Minibinder swaps against a bacterial S4 domain protein

The target is a bacterial S4 domain protein: MQEYNAFHLRKSKKEIGMKFELNGEFIRLGDLLKAAGLTGTGGEAKQAVQDGLVNVDRKVCTERGHKIRAGQKVQFKDQTIEVVEQAK

The starting binder is: SLEELDELLDRIYEARKRTAKYIEKYRPKSKRIKKLFRKVYQALTDLYFEVIDYLEEGRGSERIIRAVRRALDRIIGIERRIIERYGLPYIQ

Co-folded model of the target and the binder:
């Protein structure tokens, strides 16, 4: 059980998600994708979001200006970003 | 078995990648076709996360396997019907 779960989940389908420390109350979705390095340009972030390839808390989000707050997760391709409060 | 569920997750993952290619290809050509594939992509994404939850919980009963397989086959069937209705090339 432990060998199967750890080995298959880590290797095959899911990478360990990254954490993004939020400096204010929120970050807009398009800015988050750029800041986390998941897209190279704002145009790439715009296209990915408008194409419906980005999920916020497991639901598709097509609004690039959507506000992402601490506790939320954003998924794009094989990457998951967990947005967290900045360490005190 | 959890191995069978993991194999289904692989199939869901590859189907999502293919559907994303259709979305990207038809974005400049047809809003209607893009919208149809976005719905397929969303359904595959929902199923993908459901299976991830099962795997993390260690739940891979035959009942779960059959339900996931049936859902995936239905979604792929919808995708194929879109491809055939609009005469689209198959993408790998």
């Amino acid at each position: 059980m432990q060998e199967y779960n750890a080995f298959h989940l880590r290797k095959s389908k899911k990478e360990i998600g990254m954490k993004f420390e939020l400096n204010g109350e929120f970050i807009r979705l398009g800015d988050l994708l750029k800041a986390a390095g998941l897209t190279g340009t704002g145009g790439e972030a715009k296209q990915a979001v408008q194409d419906g390839l980005v999920n916020v808390d497991r639901k598709v989000c097509t609004e690039r200006g959507h506000k992402i707050r601490a506790g939320q997760k954003v998924q794009f391709k094989d990457q998951t970003i967990e947005v967290v409060e900045q360490a005190k | 078995s959890l191995e069978e569920l993991d194999e289904l997750l692989d199939r869901i993952y590859e189907a999502r990648k293919r559907t994303a290619k259709y979305i990207e290809k038809y974005r400049p050509k047809s809003k209607r076709i893009k919208k149809l594939f976005r719905k397929v992509y969303q359904a595959l994404t929902d199923l993908y996360f459901e299976v991830i939850d099962y795997l993390e919980e260690g739940r891979g009963s035959e009942r779960i396997i059959r339900a996931v397989r049936r859902a995936l086959d239905r979604i792929i069937g919808i995708e194929r019907r879109i491809i055939e209705r609009y005469g689209l090339p198959y993408i790998q």

All structures and binding outcomes here are computer predictions, not measurements.

The first mutant carries binder swaps Y41→F and F49→S in helix 2, where Y41 rests on target L53 and F49 on target R58 and Q75. The pair decreases predicted affinity relative to the starting binder, which remains the reference, meaning the best design so far. No reliable pose emerges. Losing the tyrosine hydroxyl, the ring at 49 or both may be responsible.

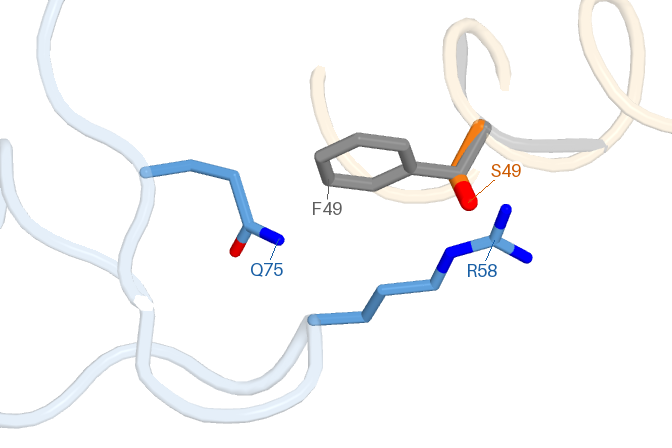
F49→S overlaid on the reference pose near target R58 and Q75, with the old side chain gray, the new one orange and target residues blue. Throughout, dashed lines are the polar contacts of just the one model drawn; the description keeps to bonds found in a majority of the models.

The next mutant has D53→E, L55→F and E56→N in helix 2. Binder D53 forms a salt bridge with target R58, L55 grazes target Y4 and N5, and E56 has no steady partner. With these in place, predicted binding is weaker than for the reference, and the pose is uncertain. The longer glutamate may fit the bridge poorly, though its effect is not isolated.

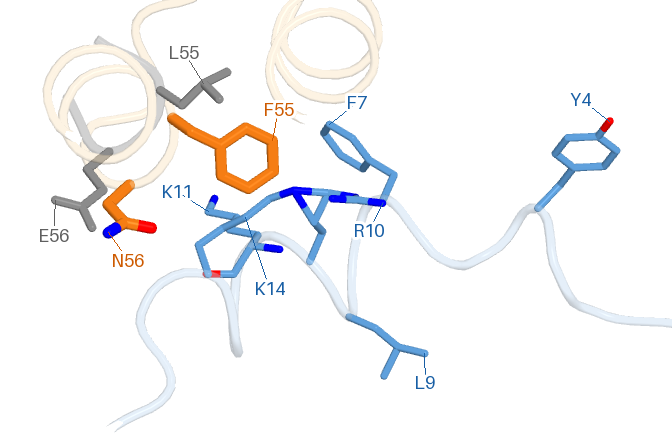
E56→N and L55→F with target Y4, F7, L9, R10, K11 and K14.

R38→Y replaces a helix 2 arginine lying against target D51. Predicted binding drops, and the binder cannot be placed with confidence. A positive side chain probably suits this acidic neighbor better than a neutral ring does.

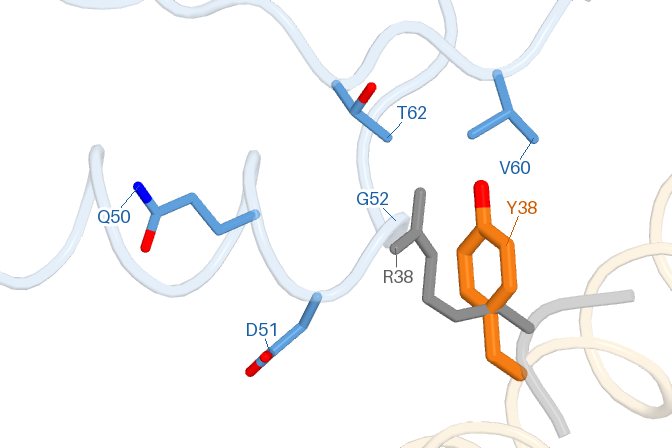
R38→Y with target Q50, D51, G52, V60 and T62.

D46→Y and D53→W replace two helix 2 aspartates near target R58, the first brushing it and the second forming the salt bridge. This mutant is predicted to underperform the reference and has no dependable pose. Trading negative charges for bulky rings beside an arginine is a likely cause.

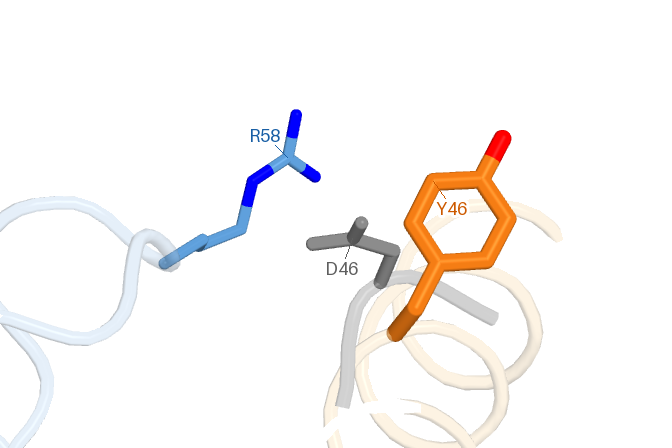
D46→Y beside target R58.

A43→L, Y48→R and F49→D also fall in helix 2, where only F49 of the three has steady contacts, with target R58 and Q75. If tested, this mutant should come out behind the reference. Its placement is unresolved. Aspartate could pair with arginine in principle, but may not make up for the ring's broad surface.

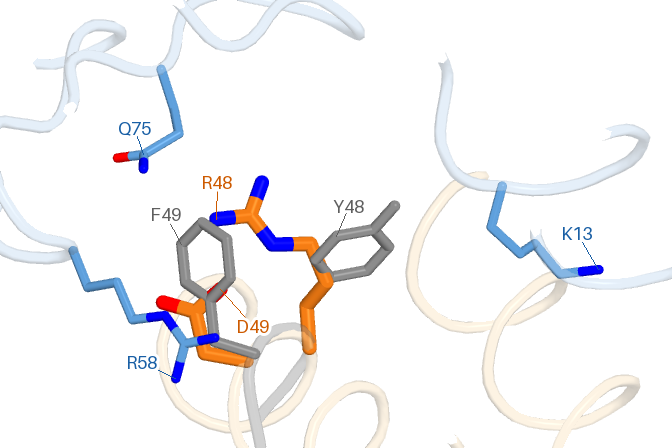
F49→D and Y48→R overlaid on the reference pose, with target K13, R58 and Q75.

In helix 1, L2→D changes a leucine lying on target Y4, and D6→Y an aspartate salt-bridged to target K13. The pair ranks above the reference in predicted binding, and both swaps are carried forward. The pose shifts, leaving binder D2 without a steady partner and Y6 against target K13. The ring may suit the lysine's hydrocarbon stem, but either swap could drive the gain.

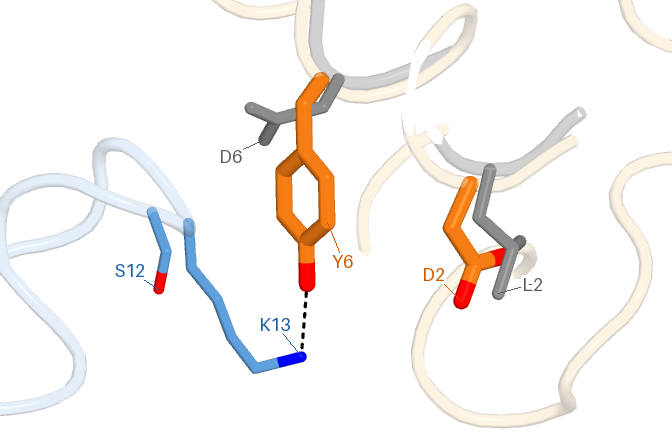
D6→Y and L2→D near target S12 and K13, with the earlier binder laid onto the mutant's pose.

R16→K alters a helix 1 residue that hydrogen bonds to the backbone of target K77. The swap increases predicted affinity and joins the reference. Binder K16 only grazes that residue, but Y13 now packs against target K77, and F49 against target N55. The smaller side chain may let these other positions settle closer.

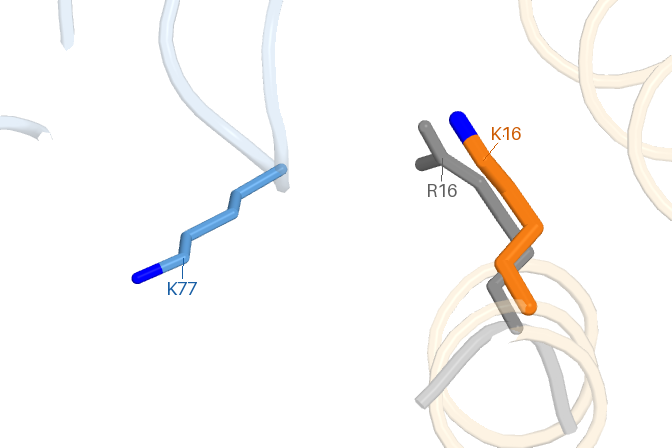
R16→K beside target K77.

Q42→I, I52→V and L55→V come together in helix 2. Binder Q42 lightly touches target G52, N55 and V60, I52 brushes target R58, and L55 now has no steady contact. With these swaps, modelled binding is far weaker than for the reference, with no reliable pose. Such light contacts hardly explain the loss, though added β-branched residues could destabilize the helix.

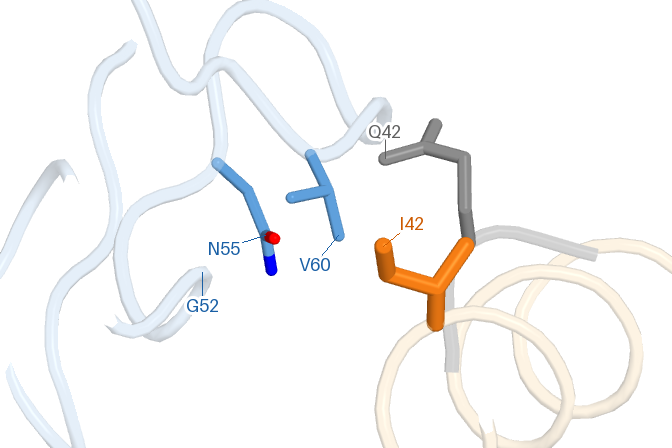
Q42→I with target G52, N55 and V60.

A20→V, Y48→G and E79→R fall in helices 1, 2 and 3 respectively. Binder A20 just reaches target L53, Y48 skims target D78, and E79 has no steady partner. Predicted binding rises sharply, and all three swaps enter the reference.

In a shifted pose, binder V20 packs against target L53 and K77, while G48 and R79 make no steady contact. Binder K16 and K17 now lie against target K77, with K16 hydrogen bonding to its backbone. Binder Y13 loses its packing with target K77, and I23 with target D51. Valine plausibly fills a nonpolar gap that alanine leaves open, but no mutant separates the three swaps.

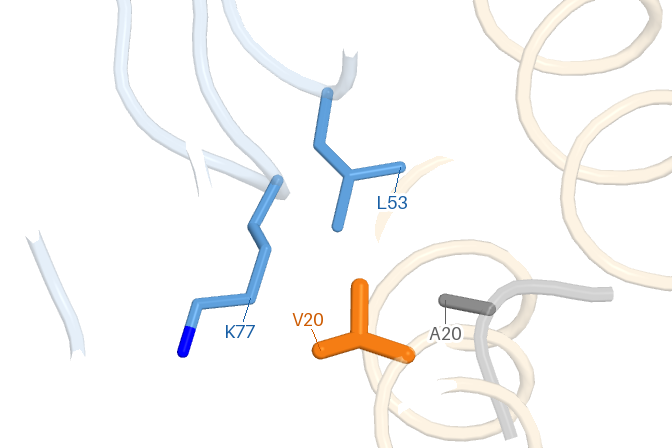
A20→V with target L53 and K77.

K17→I, R38→E and Y41→E span helices 1 and 2. Binder K17 lies along target K77 and D78, forming a salt bridge with the latter, and R38 grazes target D51, G52 and L53. Binder Y41 packs against target L53 and K77 and hydrogen bonds to their backbones. This mutant is predicted to underperform the reference badly and finds no clear pose. Likely costs include the lost bridge, the lost ring and added negative charge near target D51.

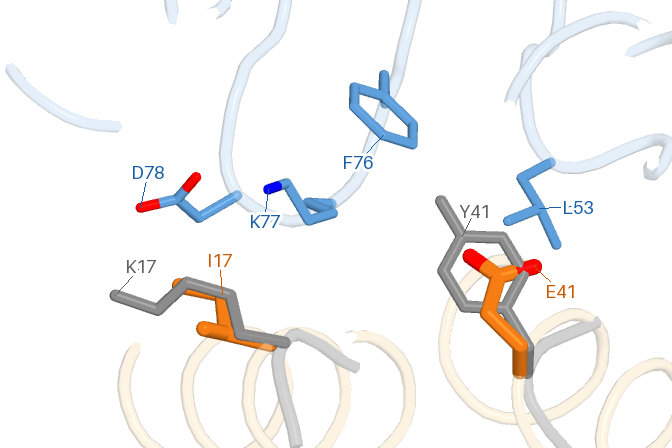
Y41→E and K17→I overlaid on the reference pose, with target L53, F76, K77 and D78.

Another mutant combines Y6→E, R38→M and F49→D. Binder Y6 now skims target S12 and I16, R38 brushes target D51 through L53, and F49 covers target N55, R58 and Q75. It is expected to finish far behind the reference. The binder docks differently: E6 pairs with target R28, M38 has no steady partner, and D49 hydrogen bonds to target Q50 and forms a salt bridge and a backbone hydrogen bond with target R64. These polar contacts apparently cannot replace the original interface.

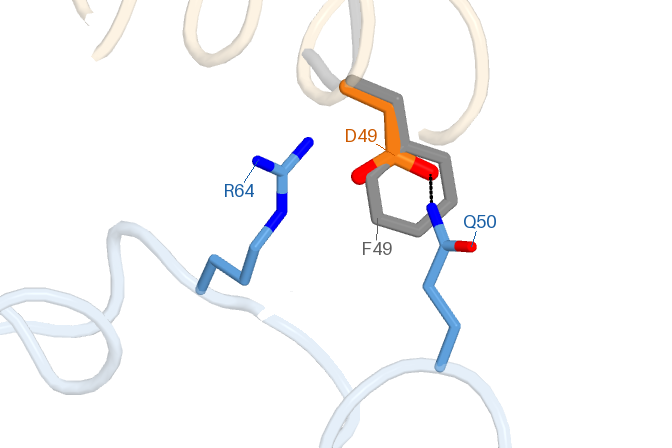
F49→D near target Q50 and R64, with the reference laid onto the mutant's pose.

K17→N and I52→Q change the binder lysine bridged to target D78 and an isoleucine grazing target R58. Predicted binding stands about level with the reference, so neither is kept. Binder N17 hydrogen bonds to target D78, and Q52 lightly touches target R58, Q75 and T80. Binder R38 gains packing with target G52, while I23 loses it with target L53. The hydrogen bond may stand in for the salt bridge.

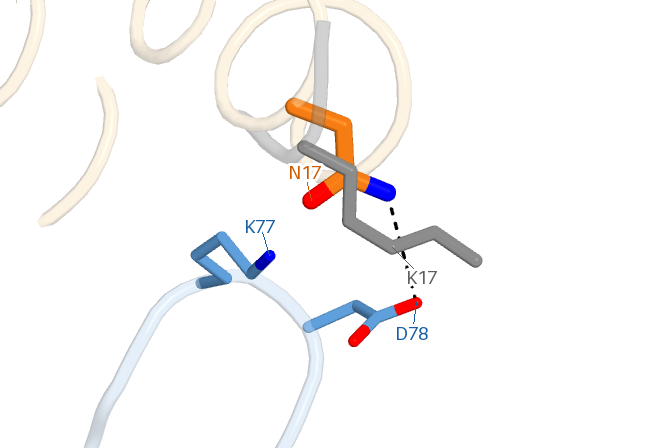
K17→N with target K77 and D78.

K16→Y replaces the helix 1 lysine that rests on target K77 and bonds to its backbone. The swap greatly decreases predicted affinity, leaving no trustworthy pose. Arginine and lysine can each reach that backbone with a flexible, positive side chain, which a rigid ring probably cannot imitate.

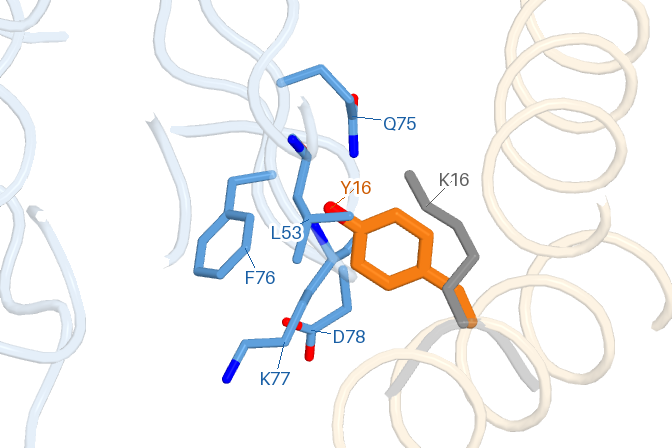
K16→Y overlaid on the reference pose, with target L53, Q75, F76, K77 and D78.

Y41→P and D53→N alter the binder tyrosine bonded to target L53 and K77 and the aspartate paired with target R58. With both in place, computed binding is far weaker than for the reference, and the pose is unresolved. Proline removes the ring and hydroxyl and may kink helix 2, while neutral asparagine cannot form a salt bridge.

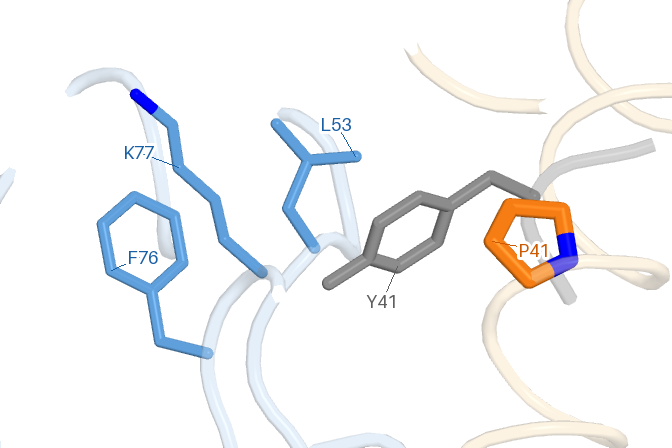
Y41→P with target L53, F76 and K77.

E3→D and D10→H change helix 1 residues that have no steady target contact. Predicted binding stays about level, and the reference is unchanged. Neither new side chain finds a partner, which probably explains the tolerance, although binder Y6 gains a hydrogen bond to the backbone of target K14.

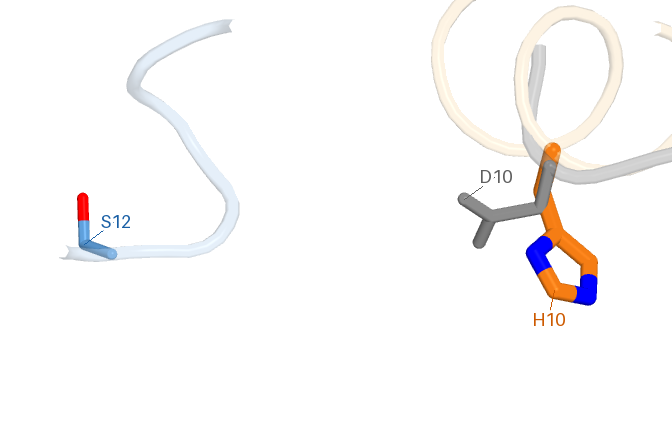
D10→H near target S12.

F49→A removes the binder ring covering target N55, R58 and Q75. This mutant is predicted to underperform the reference. Binder A49 keeps only target R58, while T45 moves against target N55 and Q75 and E56 pairs with target K73. Binder K17 and Y41 lose packing with target K77, as does I23 with target L53. The ring seems to help seat the whole interface, consistent with the losses in mutants carrying serine or aspartate here.

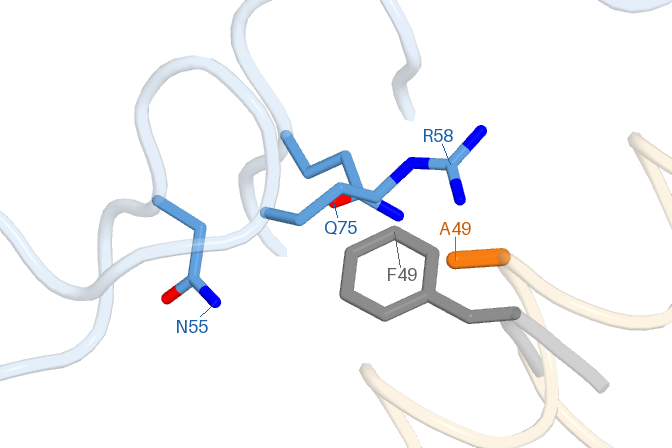
F49→A with target N55, R58 and Q75.

Y41→F alone removes the hydroxyl from the binder tyrosine that packs against target L53 and K77 and bonds to their backbones. If tested, it should come out far behind the reference. The binder adopts a different pose, with F41 against target G52 and L53. The hydroxyl's hydrogen bonds probably fix the binder's orientation, which fits the poorer predictions for every mutant lacking this tyrosine.

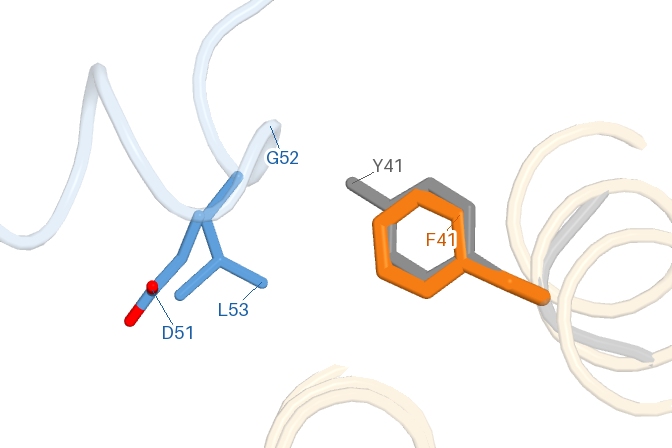
Y41→F near target D51, G52 and L53, with the reference laid onto the mutant's pose.

The best design overall carries L2→D, D6→Y, R16→K, A20→V, Y48→G and E79→R. It has a confidently modelled interface and is predicted to bind far better than the starting binder.

Its sequence is: SDEELYELLDRIYEAKKRTVKYIEKYRPKSKRIKKLFRKVYQALTDLGFEVIDYLEEGRGSERIIRAVRRALDRIIGIRRRIIERYGLPYIQ

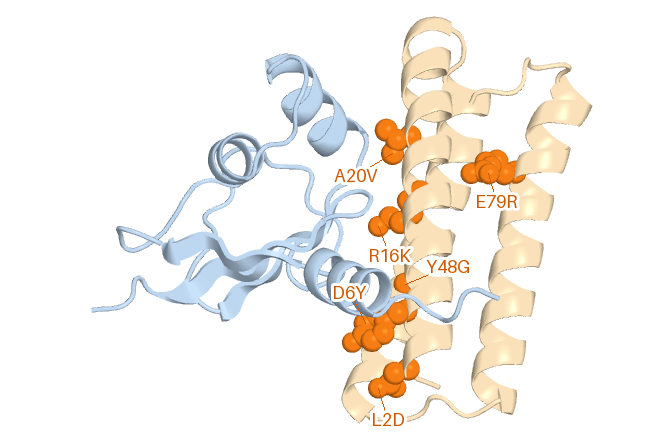
The whole final complex, with the target pale blue, the binder pale orange and side chains that differ from the start as orange spheres.

The predictions favor a binder centered on target L53 and K77. Binder position 41 calls for tyrosine, whose ring packs while its hydroxyl reaches the loop backbones, and position 16 does better with lysine than with arginine or tyrosine. Valine at 20 fits the same patch, although its benefit is seen only alongside other swaps. Phenylalanine is favored at 49, across target N55, R58 and Q75.

Around this core, the models favor complementary polar groups: binder D53 facing target R58, binder R27 and K34 (neither varied here) facing target D51, and arginine over tyrosine at nearby binder position 38. Either lysine or asparagine at 17 appears to serve target D78, and binder positions 3 and 10 tolerate the swaps tried. The predictions argue against losing the hydroxyl at 41, shrinking 49 or placing a ring at 16. Less directly, they also disfavor removing the acid at 53 and adding proline or several β-branched residues to helix 2.